Stepwise variants of an antibody Fv against a YdeI/OmpD-associated family protein

The target is a bacterial YdeI/OmpD-associated family protein: MASTNRRDKNGRLKRKPVEMTPDIKQALESAGLRADFDHRPPHQRNEYVAWVTRADHPDIRAKRLNQMLDELGKGGLYMRADDPASRK

The starting Fv, with each chain numbered sequentially, is: VH: EVQLVQSGAEVKKPGESLKISCKGSGYRFYFYFIGWVRQMPGKGLEWMGIINVVLSSTRYSPSFQGQVTISADKSITTAYLQWSSLKASDTAMYYCARLSGNAKGGYWGQGTLVTVSS VL: DIVMTQTPLSSPVTLGQPASISCRSSQSLLDSDGDTLLSWLQQRPGQPPRLLIYDVSKRASGVPDRFSGSGAGTDFTLKISRVEAEDVGVYYCMQLYKSPYTFGGGTKVEIK

The two are predicted to dock like this:
Amino acid sequence: MASTNRRDKNGRLKRKPVEMTPDIKQALESAGLRADFDHRPPHQRNEYVAWVTRADHPDIRAKRLNQMLDELGKGGLYMRADDPASRK
Amino acid sequence: EVQLVQSGAEVKKPGESLKISCKGSGYRFYFYFIGWVRQMPGKGLEWMGIINVVLSSTRYSPSFQGQVTISADKSITTAYLQWSSLKASDTAMYYCARLSGNAKGGYWGQGTLVTVSS
Amino acid sequence: DIVMTQTPLSSPVTLGQPASISCRSSQSLLDSDGDTLLSWLQQRPGQPPRLLIYDVSKRASGVPDRFSGSGAGTDFTLKISRVEAEDVGVYYCMQLYKSPYTFGGGTKVEIK
Repeated sequence: MASTNRRDKNGRLKRKPVEMTPDIKQALESAGLRADFDHRPPHQRNEYVAWVTRADHPDIRAKRLNQMLDELGKGGLYMRADDPASRK
Repeated sequence: EVQLVQSGAEVKKPGESLKISCKGSGYRFYFYFIGWVRQMPGKGLEWMGIINVVLSSTRYSPSFQGQVTISADKSITTAYLQWSSLKASDTAMYYCARLSGNAKGGYWGQGTLVTVSS
Repeated sequence: DIVMTQTPLSSPVTLGQPASISCRSSQSLLDSDGDTLLSWLQQRPGQPPRLLIYDVSKRASGVPDRFSGSGAGTDFTLKISRVEAEDVGVYYCMQLYKSPYTFGGGTKVEIK
């Protein structure tokens, strides 16, 4: 089991990672986008998971999940904004 | 390209079972809801229910709860609509649609005509 | 359930003239991400439904720019700036905000 370093190089607490839920994991794997997700910076990965997870009903959760998958598939996008580092 | 291809027209008698299919293709799409829509002859569109094909999680419109079964086989990217006992009032055109993604509701099957008569 | 009310039921129009279709929802379709989950469909005679407009105003791929959508909250409009013969059919608004998803009753556009 991989452990998460909870402190940066200066000893300050990092933002707590949000645990990936089974539906997000299954979606990434079924779409063939797990590697694309894993190559995103930690703050993007954590925010995607948190954002999907905090949806207030299932229809919004599915919509947010779809947007994440679409942005990972296209590359160059993060939360509807340009993300040059992920351009394919 | 994303396509939804439905099984062929059916002619059935009351009391018979039926399972019709909707196969999604075009590997660039990600999983989303597949919805089933009924259109009775000369009438408008009615949502019957939706399924998340990858997770096999279903939700039915109230008037269709208990009347049909929506299911999926994610290994072949296919959704199903099923009756255990058809009625003449089930005579209609049935569409599948992919409800989410960039073009929400932008992919529709060609339709499956189900005719139920003695 | 969210009720979608469409007017008019029928819209006979002269070729080249505009058509306007109204749709009202029983509650707001605005979600917490700022999207308004209202789509417009066209169903030509004998054909499956086709997406014209999603998220109130965004044209689907391949839809001519004579089709436009507008609105906010609970009141939405589809406009065809110059009706062509190929625009004959039934138009539906559809909400994808909350299950069960629902359609308006449809508006038949026809050439007079």

Because all structures and binding effects here are model predictions, experiments might show otherwise.

Step 1 combines H:R59Y and L:K98T (H: and L: mark the heavy and light chains; target residues have no prefix). In the starting design, H:R59 forms a salt bridge with D59 and L:K98 rests against H57. For target binding, the pair is predicted to be strongly detrimental. The variant cannot be placed reliably, so the lost charge pairing is only a plausible cause. The start remains the parent, meaning the best design so far.

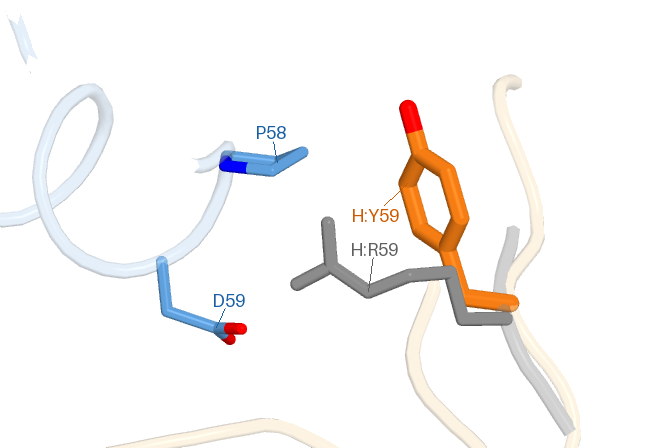
H:R59Y is overlaid on the parent's pose near P58 and D59, with the old side chain gray, the new one orange and target residues blue. Only one of the repeated predictions is pictured each time, with dashes for its possible hydrogen bonds; the text counts only contacts that most of the models share.

Step 2 makes L:D33L and L:S99R. L:D33 hydrogen-bonds to W51 and pairs with K63 and R64, while L:S99 hydrogen-bonds to D59. The mutant is expected to bind far less avidly than the parent and is set aside. No dependable pose emerges, although disturbing two sets of polar contacts at once could explain the loss.

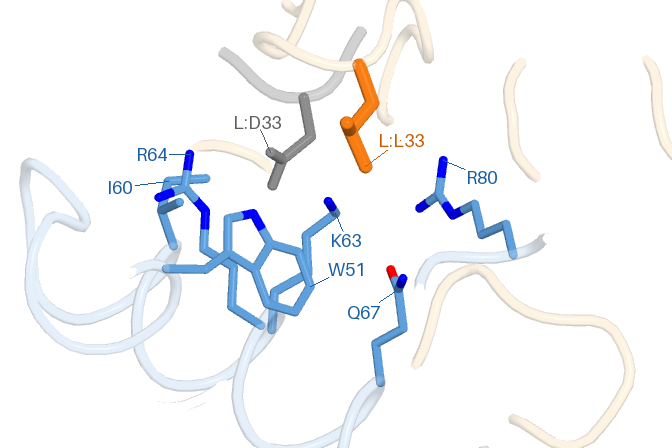
L:D33L is overlaid on the parent's pose near W51, K63 and R64.

Step 3 introduces H:F31I and H:N52Q. H:F31, in CDR-H1, lies against A27, L65 and L69, whereas H:N52, in CDR-H2, has no lasting contact. The variant is predicted to bind more strongly and becomes the parent. H:I31 contacts L69 and D70 and hydrogen-bonds to N66 through its backbone, and H:Q52 touches A62 and also bonds to N66. The smaller hydrophobe may let the loop approach the target helix while the longer amide gains reach, but their contributions are not separated.

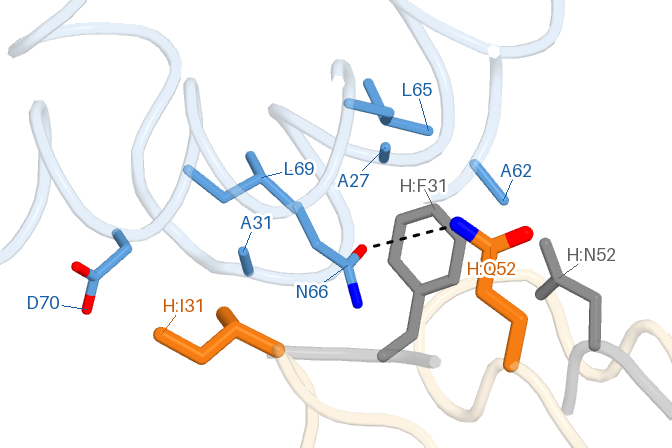
H:F31I and H:N52Q are shown with A62, N66, L69 and D70.

Step 4 pairs H:V54Y with H:R59H, both in CDR-H2. The valine contacts A27 and L69 and bonds to S30 through its backbone; the arginine pairs with D59. In terms of modelled binding, the changes are detrimental, and neither is kept. H:Y54 only grazes Q26 and S30, H:H59 has no steady partner, and H:Q52 loses A62 and N66. Tyrosine may be too bulky for the valine's niche, and histidine too short and weakly charged to replace arginine.

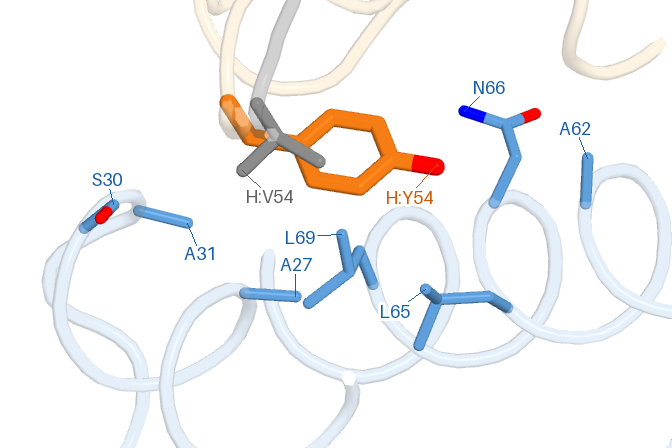
H:V54Y is shown with A27, S30 and L69.

Step 5 makes L:V56A and L:S99T. L:V56, in CDR-L2, has no stable target contact, and L:S99, in CDR-L3, bonds to D59 through backbone and side chain. The mutant is expected to bind more avidly than the parent and replaces it. L:T99 keeps both bonds and adds packing against D59, while L:A56 stays unengaged. H:R59 gains a bond to the P58 backbone, though L:Y101 loses its bond to D59. Threonine's added methyl group is a likely contributor, but an indirect effect of L:V56A is possible.

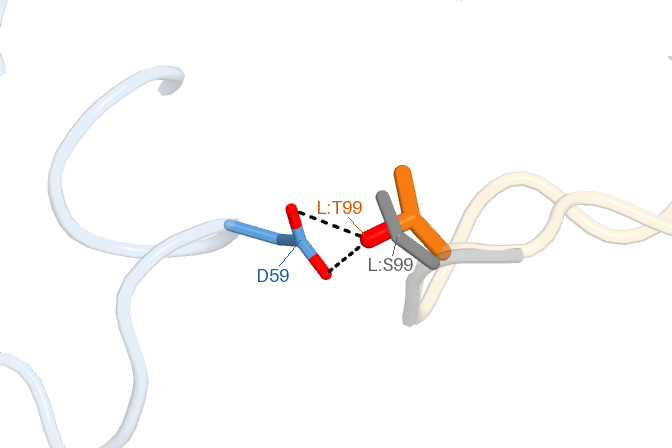
L:S99T is shown with D59.

Step 6 combines H:Y32Q and L:T99R. H:Y32 only brushes N66 and D70, while L:T99 holds D59. The variant is predicted to bind much less strongly, so the parent stands. H:Q32 still brushes N66, L:R99 trades the hydroxyl bond for a salt bridge to D59, and H:R59 loses its bond to P58. Arginine may crowd this site despite its complementary charge, or the tyrosine may support its own loop.

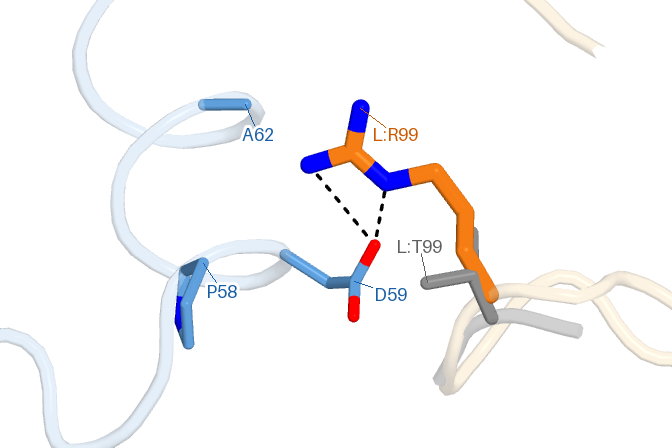
L:T99R is shown with P58, D59 and A62.

Step 7 introduces L:D33I and L:K98Y. The aspartate engages W51, K63 and R64, and the lysine touches H57. As far as predicted binding goes, the pair is about neutral, and the parent is retained. L:I33 lies against R80, and L:Y98 covers both H57 and I60. CDR-L1 loses its salt bridges to K63, which now bonds to the backbones of L:L96 and L:Y97. These new contacts may offset the lost ionic ones.

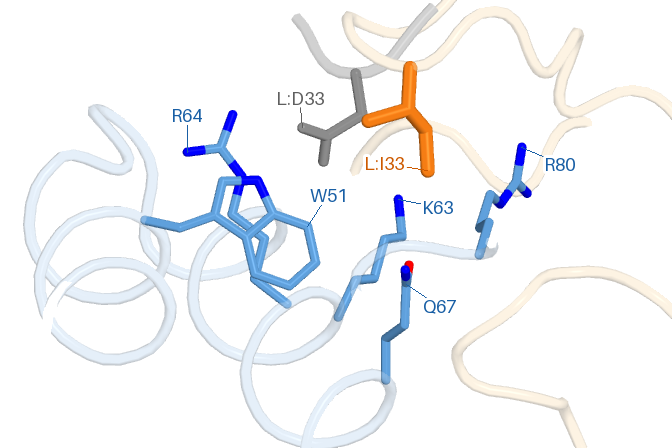
L:D33I is shown with W51, K63, R64 and R80.

Step 8 makes H:L55N and L:T99A. H:L55 sits against D23, Q26, A27 and L65, and L:T99 bonds to D59. The mutant is expected to bind far less avidly than the parent and is dropped. H:N55 makes no persistent contact, and L:A99 keeps only the backbone bond to D59. The loss of leucine's nonpolar surface and that of threonine's hydroxyl and methyl groups could each contribute.

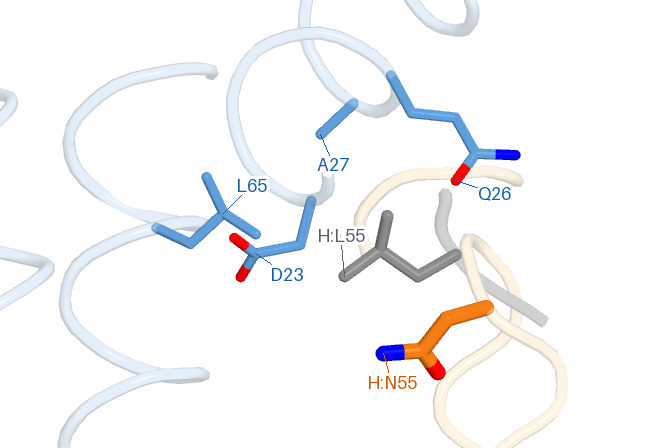
H:L55N is shown with D23, Q26, A27 and L65.

Step 9 pairs H:Y32N with H:V54T. The tyrosine skims N66 and D70, and the valine contacts A27 and L69. The variant binds less strongly in the model and is not kept. H:N32 skims only N66, H:T54 retains A27 but loses L69, and H:Q52 no longer packs against A62. Threonine resembles valine in shape, so its polarity may suit this nonpolar patch poorly, though removing the tyrosine could also matter.

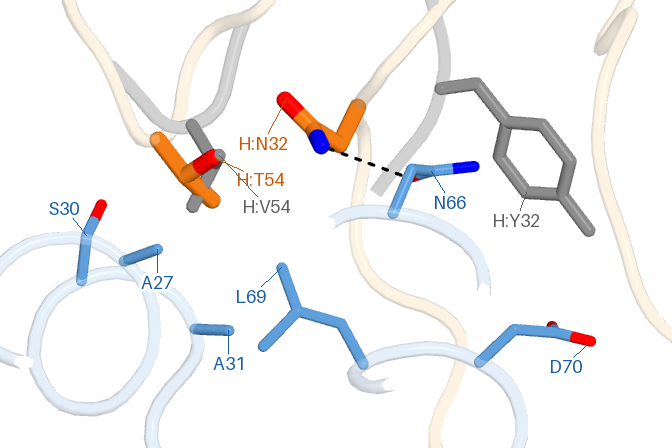
H:V54T and H:Y32N are shown with A27, N66, L69 and D70.

Step 10 combines L:D31W and L:T99K. L:D31, in CDR-L1, touches I60 and pairs with K63, while L:T99 engages D59. The predicted effect on binding is severely detrimental, and the parent is unchanged. There is no trustworthy pose to interpret. Tryptophan removes a charge and adds bulk, and the result also fits steps 2 and 6, which likewise place a long basic residue at L:99.

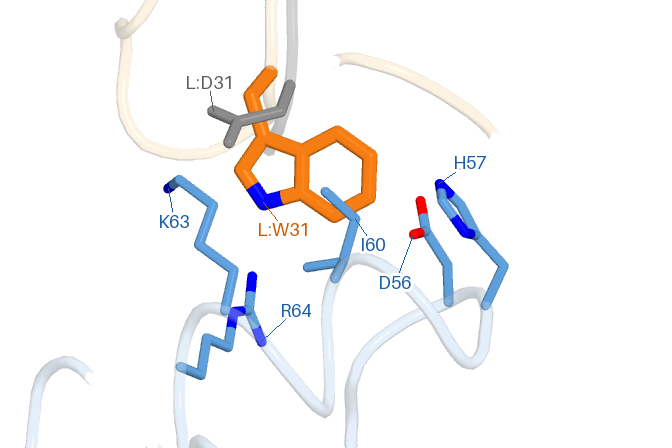
L:D31W is overlaid on the parent's pose near I60 and K63.

Step 11 introduces H:Y30V and L:D35M. H:Y30 touches A31 and bonds to its backbone, and L:D35 forms salt bridges with K63 and R80. The mutant is expected to bind more avidly and becomes the parent. H:V30 still touches A31, and L:M35 lies along R80. H:R28 now meets L33, H:A103 meets K63 and the H:V54 backbone bonds to S30, while the CDR-L1 salt bridges to K63 disappear. Better packing may outweigh those charge pairs, but neither change can be credited alone.

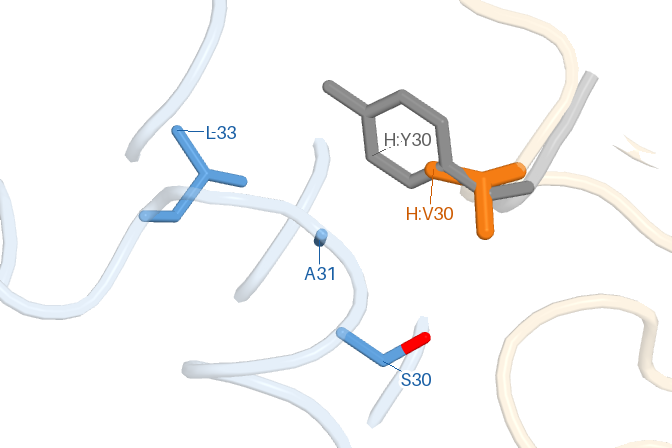
H:Y30V is shown with S30, A31 and L33.

Step 12 makes H:Y32I and L:D33S. H:Y32 lightly touches N66 and D70, and L:D33 now engages W51 and R80. The variant is predicted to bind less strongly and is set aside. H:I32 grazes N66, and L:S33 bonds to W51 and R64 but lacks the R80 salt bridge. The contacts of H:R28 with L33 and H:A103 with K63 are lost, suggesting that the tyrosine helps position the heavy-chain loops.

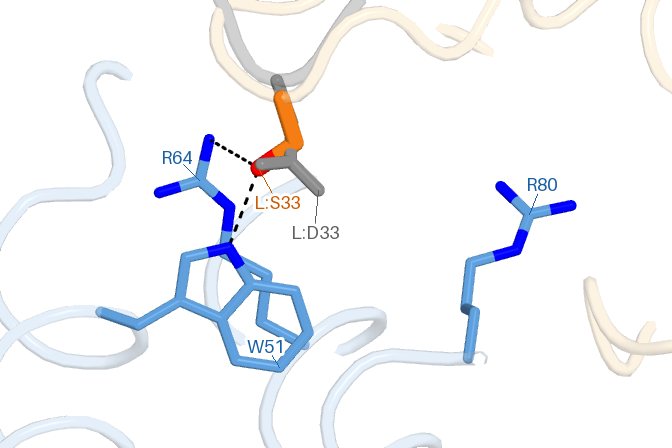
L:D33S is shown with W51, R64 and R80.

Step 13 pairs H:L55Y with L:D33S. The leucine rests on Q26, A27 and L65, and the aspartate contacts W51 and R80. With respect to computed binding, the pair is detrimental and is not carried forward. H:Y55 keeps the leucine's partners and bonds to the D23 backbone, while L:S33 only skims W51 and R64. H:Q52 loses its bonds to A62 and N66, so the larger ring may displace CDR-H2.

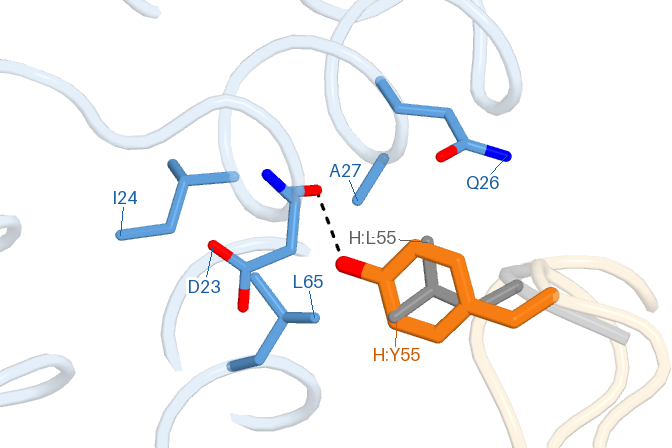
H:L55Y is shown with D23, Q26, A27 and L65.

Step 14 combines H:I31F and H:G101L. H:I31 contacts N66, L69 and D70, and H:G101, in CDR-H3, lies just within reach of K63, N66, Q67 and R80. The mutant is expected to bind less avidly than the parent, which is retained. H:F31 adds contacts with L33 and G73, and H:L101 meets N66, but H:R28 loses L33 and H:A103 loses K63. Extra bulk at either site may push neighboring residues off the target.

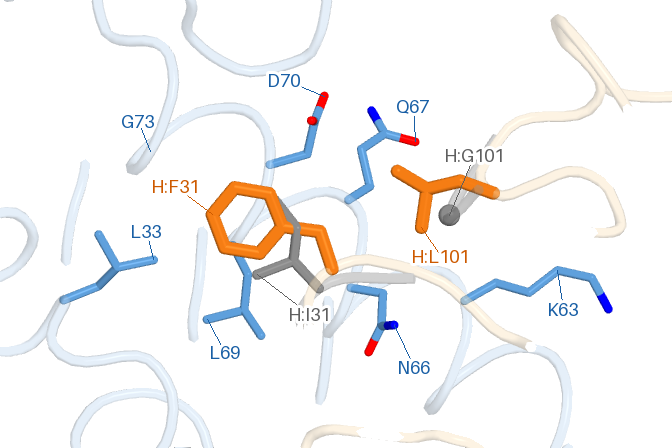
H:I31F and H:G101L are shown with L33, N66, L69, D70 and G73.

Step 15 makes L:D33S and L:T99V, where the old residues engage W51 and R80, and D59, respectively. The variant is predicted to bind about as strongly, and the parent stays. L:S33 makes only glancing contacts, while L:V99 keeps the packing and backbone bond to D59. Threonine's shape may therefore matter more than its hydroxyl. Unless valine masks a cost of L:D33S, the losses in steps 12 and 13 probably stem from the heavy-chain changes.

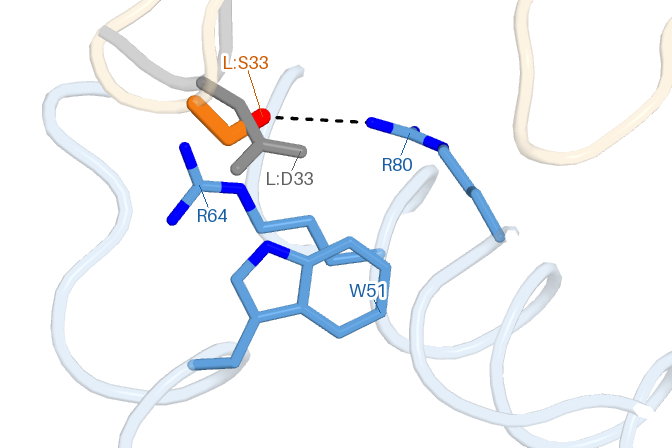
L:D33S is drawn beside W51, R64 and R80.

The best design is that of step 11, predicted to bind far better than the start. It carries H:Y30V, H:F31I, H:N52Q, L:D35M, L:V56A and L:S99T: VH: EVQLVQSGAEVKKPGESLKISCKGSGYRFVIYFIGWVRQMPGKGLEWMGIIQVVLSSTRYSPSFQGQVTISADKSITTAYLQWSSLKASDTAMYYCARLSGNAKGGYWGQGTLVTVSS VL: DIVMTQTPLSSPVTLGQPASISCRSSQSLLDSDGMTLLSWLQQRPGQPPRLLIYDASKRASGVPDRFSGSGAGTDFTLKISRVEAEDVGVYYCMQLYKTPYTFGGGTKVEIK

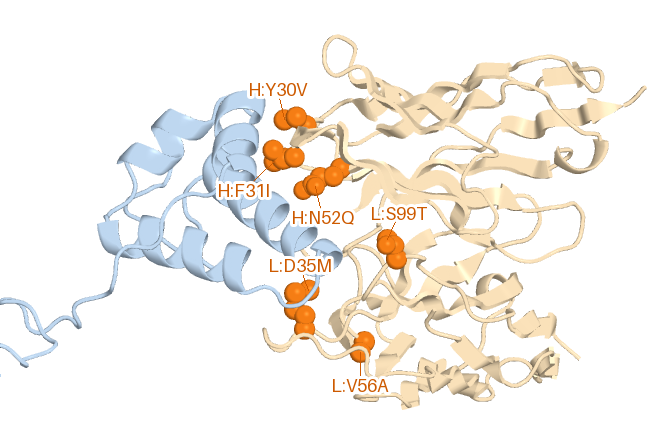
The final complex shows the target in pale blue, the binder in pale orange and side chains that differ from the start as orange spheres.

Because every step changes two residues, individual preferences remain inferences. The predictions favor aliphatic side chains at H:30, H:31, H:54 and H:55 against the helical surface formed by A27, A31, L65 and L69, with glutamine at H:52 reaching A62 and N66. At D59 they favor arginine at H:59 and a small beta-branched residue at L:99. CDR-L1, facing W51, K63, R64 and R80, appears more tolerant and need not keep every acidic residue. The predictions argue against lysine or arginine at L:99, polar or aromatic replacements at H:54 and H:55, added bulk at H:31 and H:101 together, and replacing H:Y32, however slight its direct contact.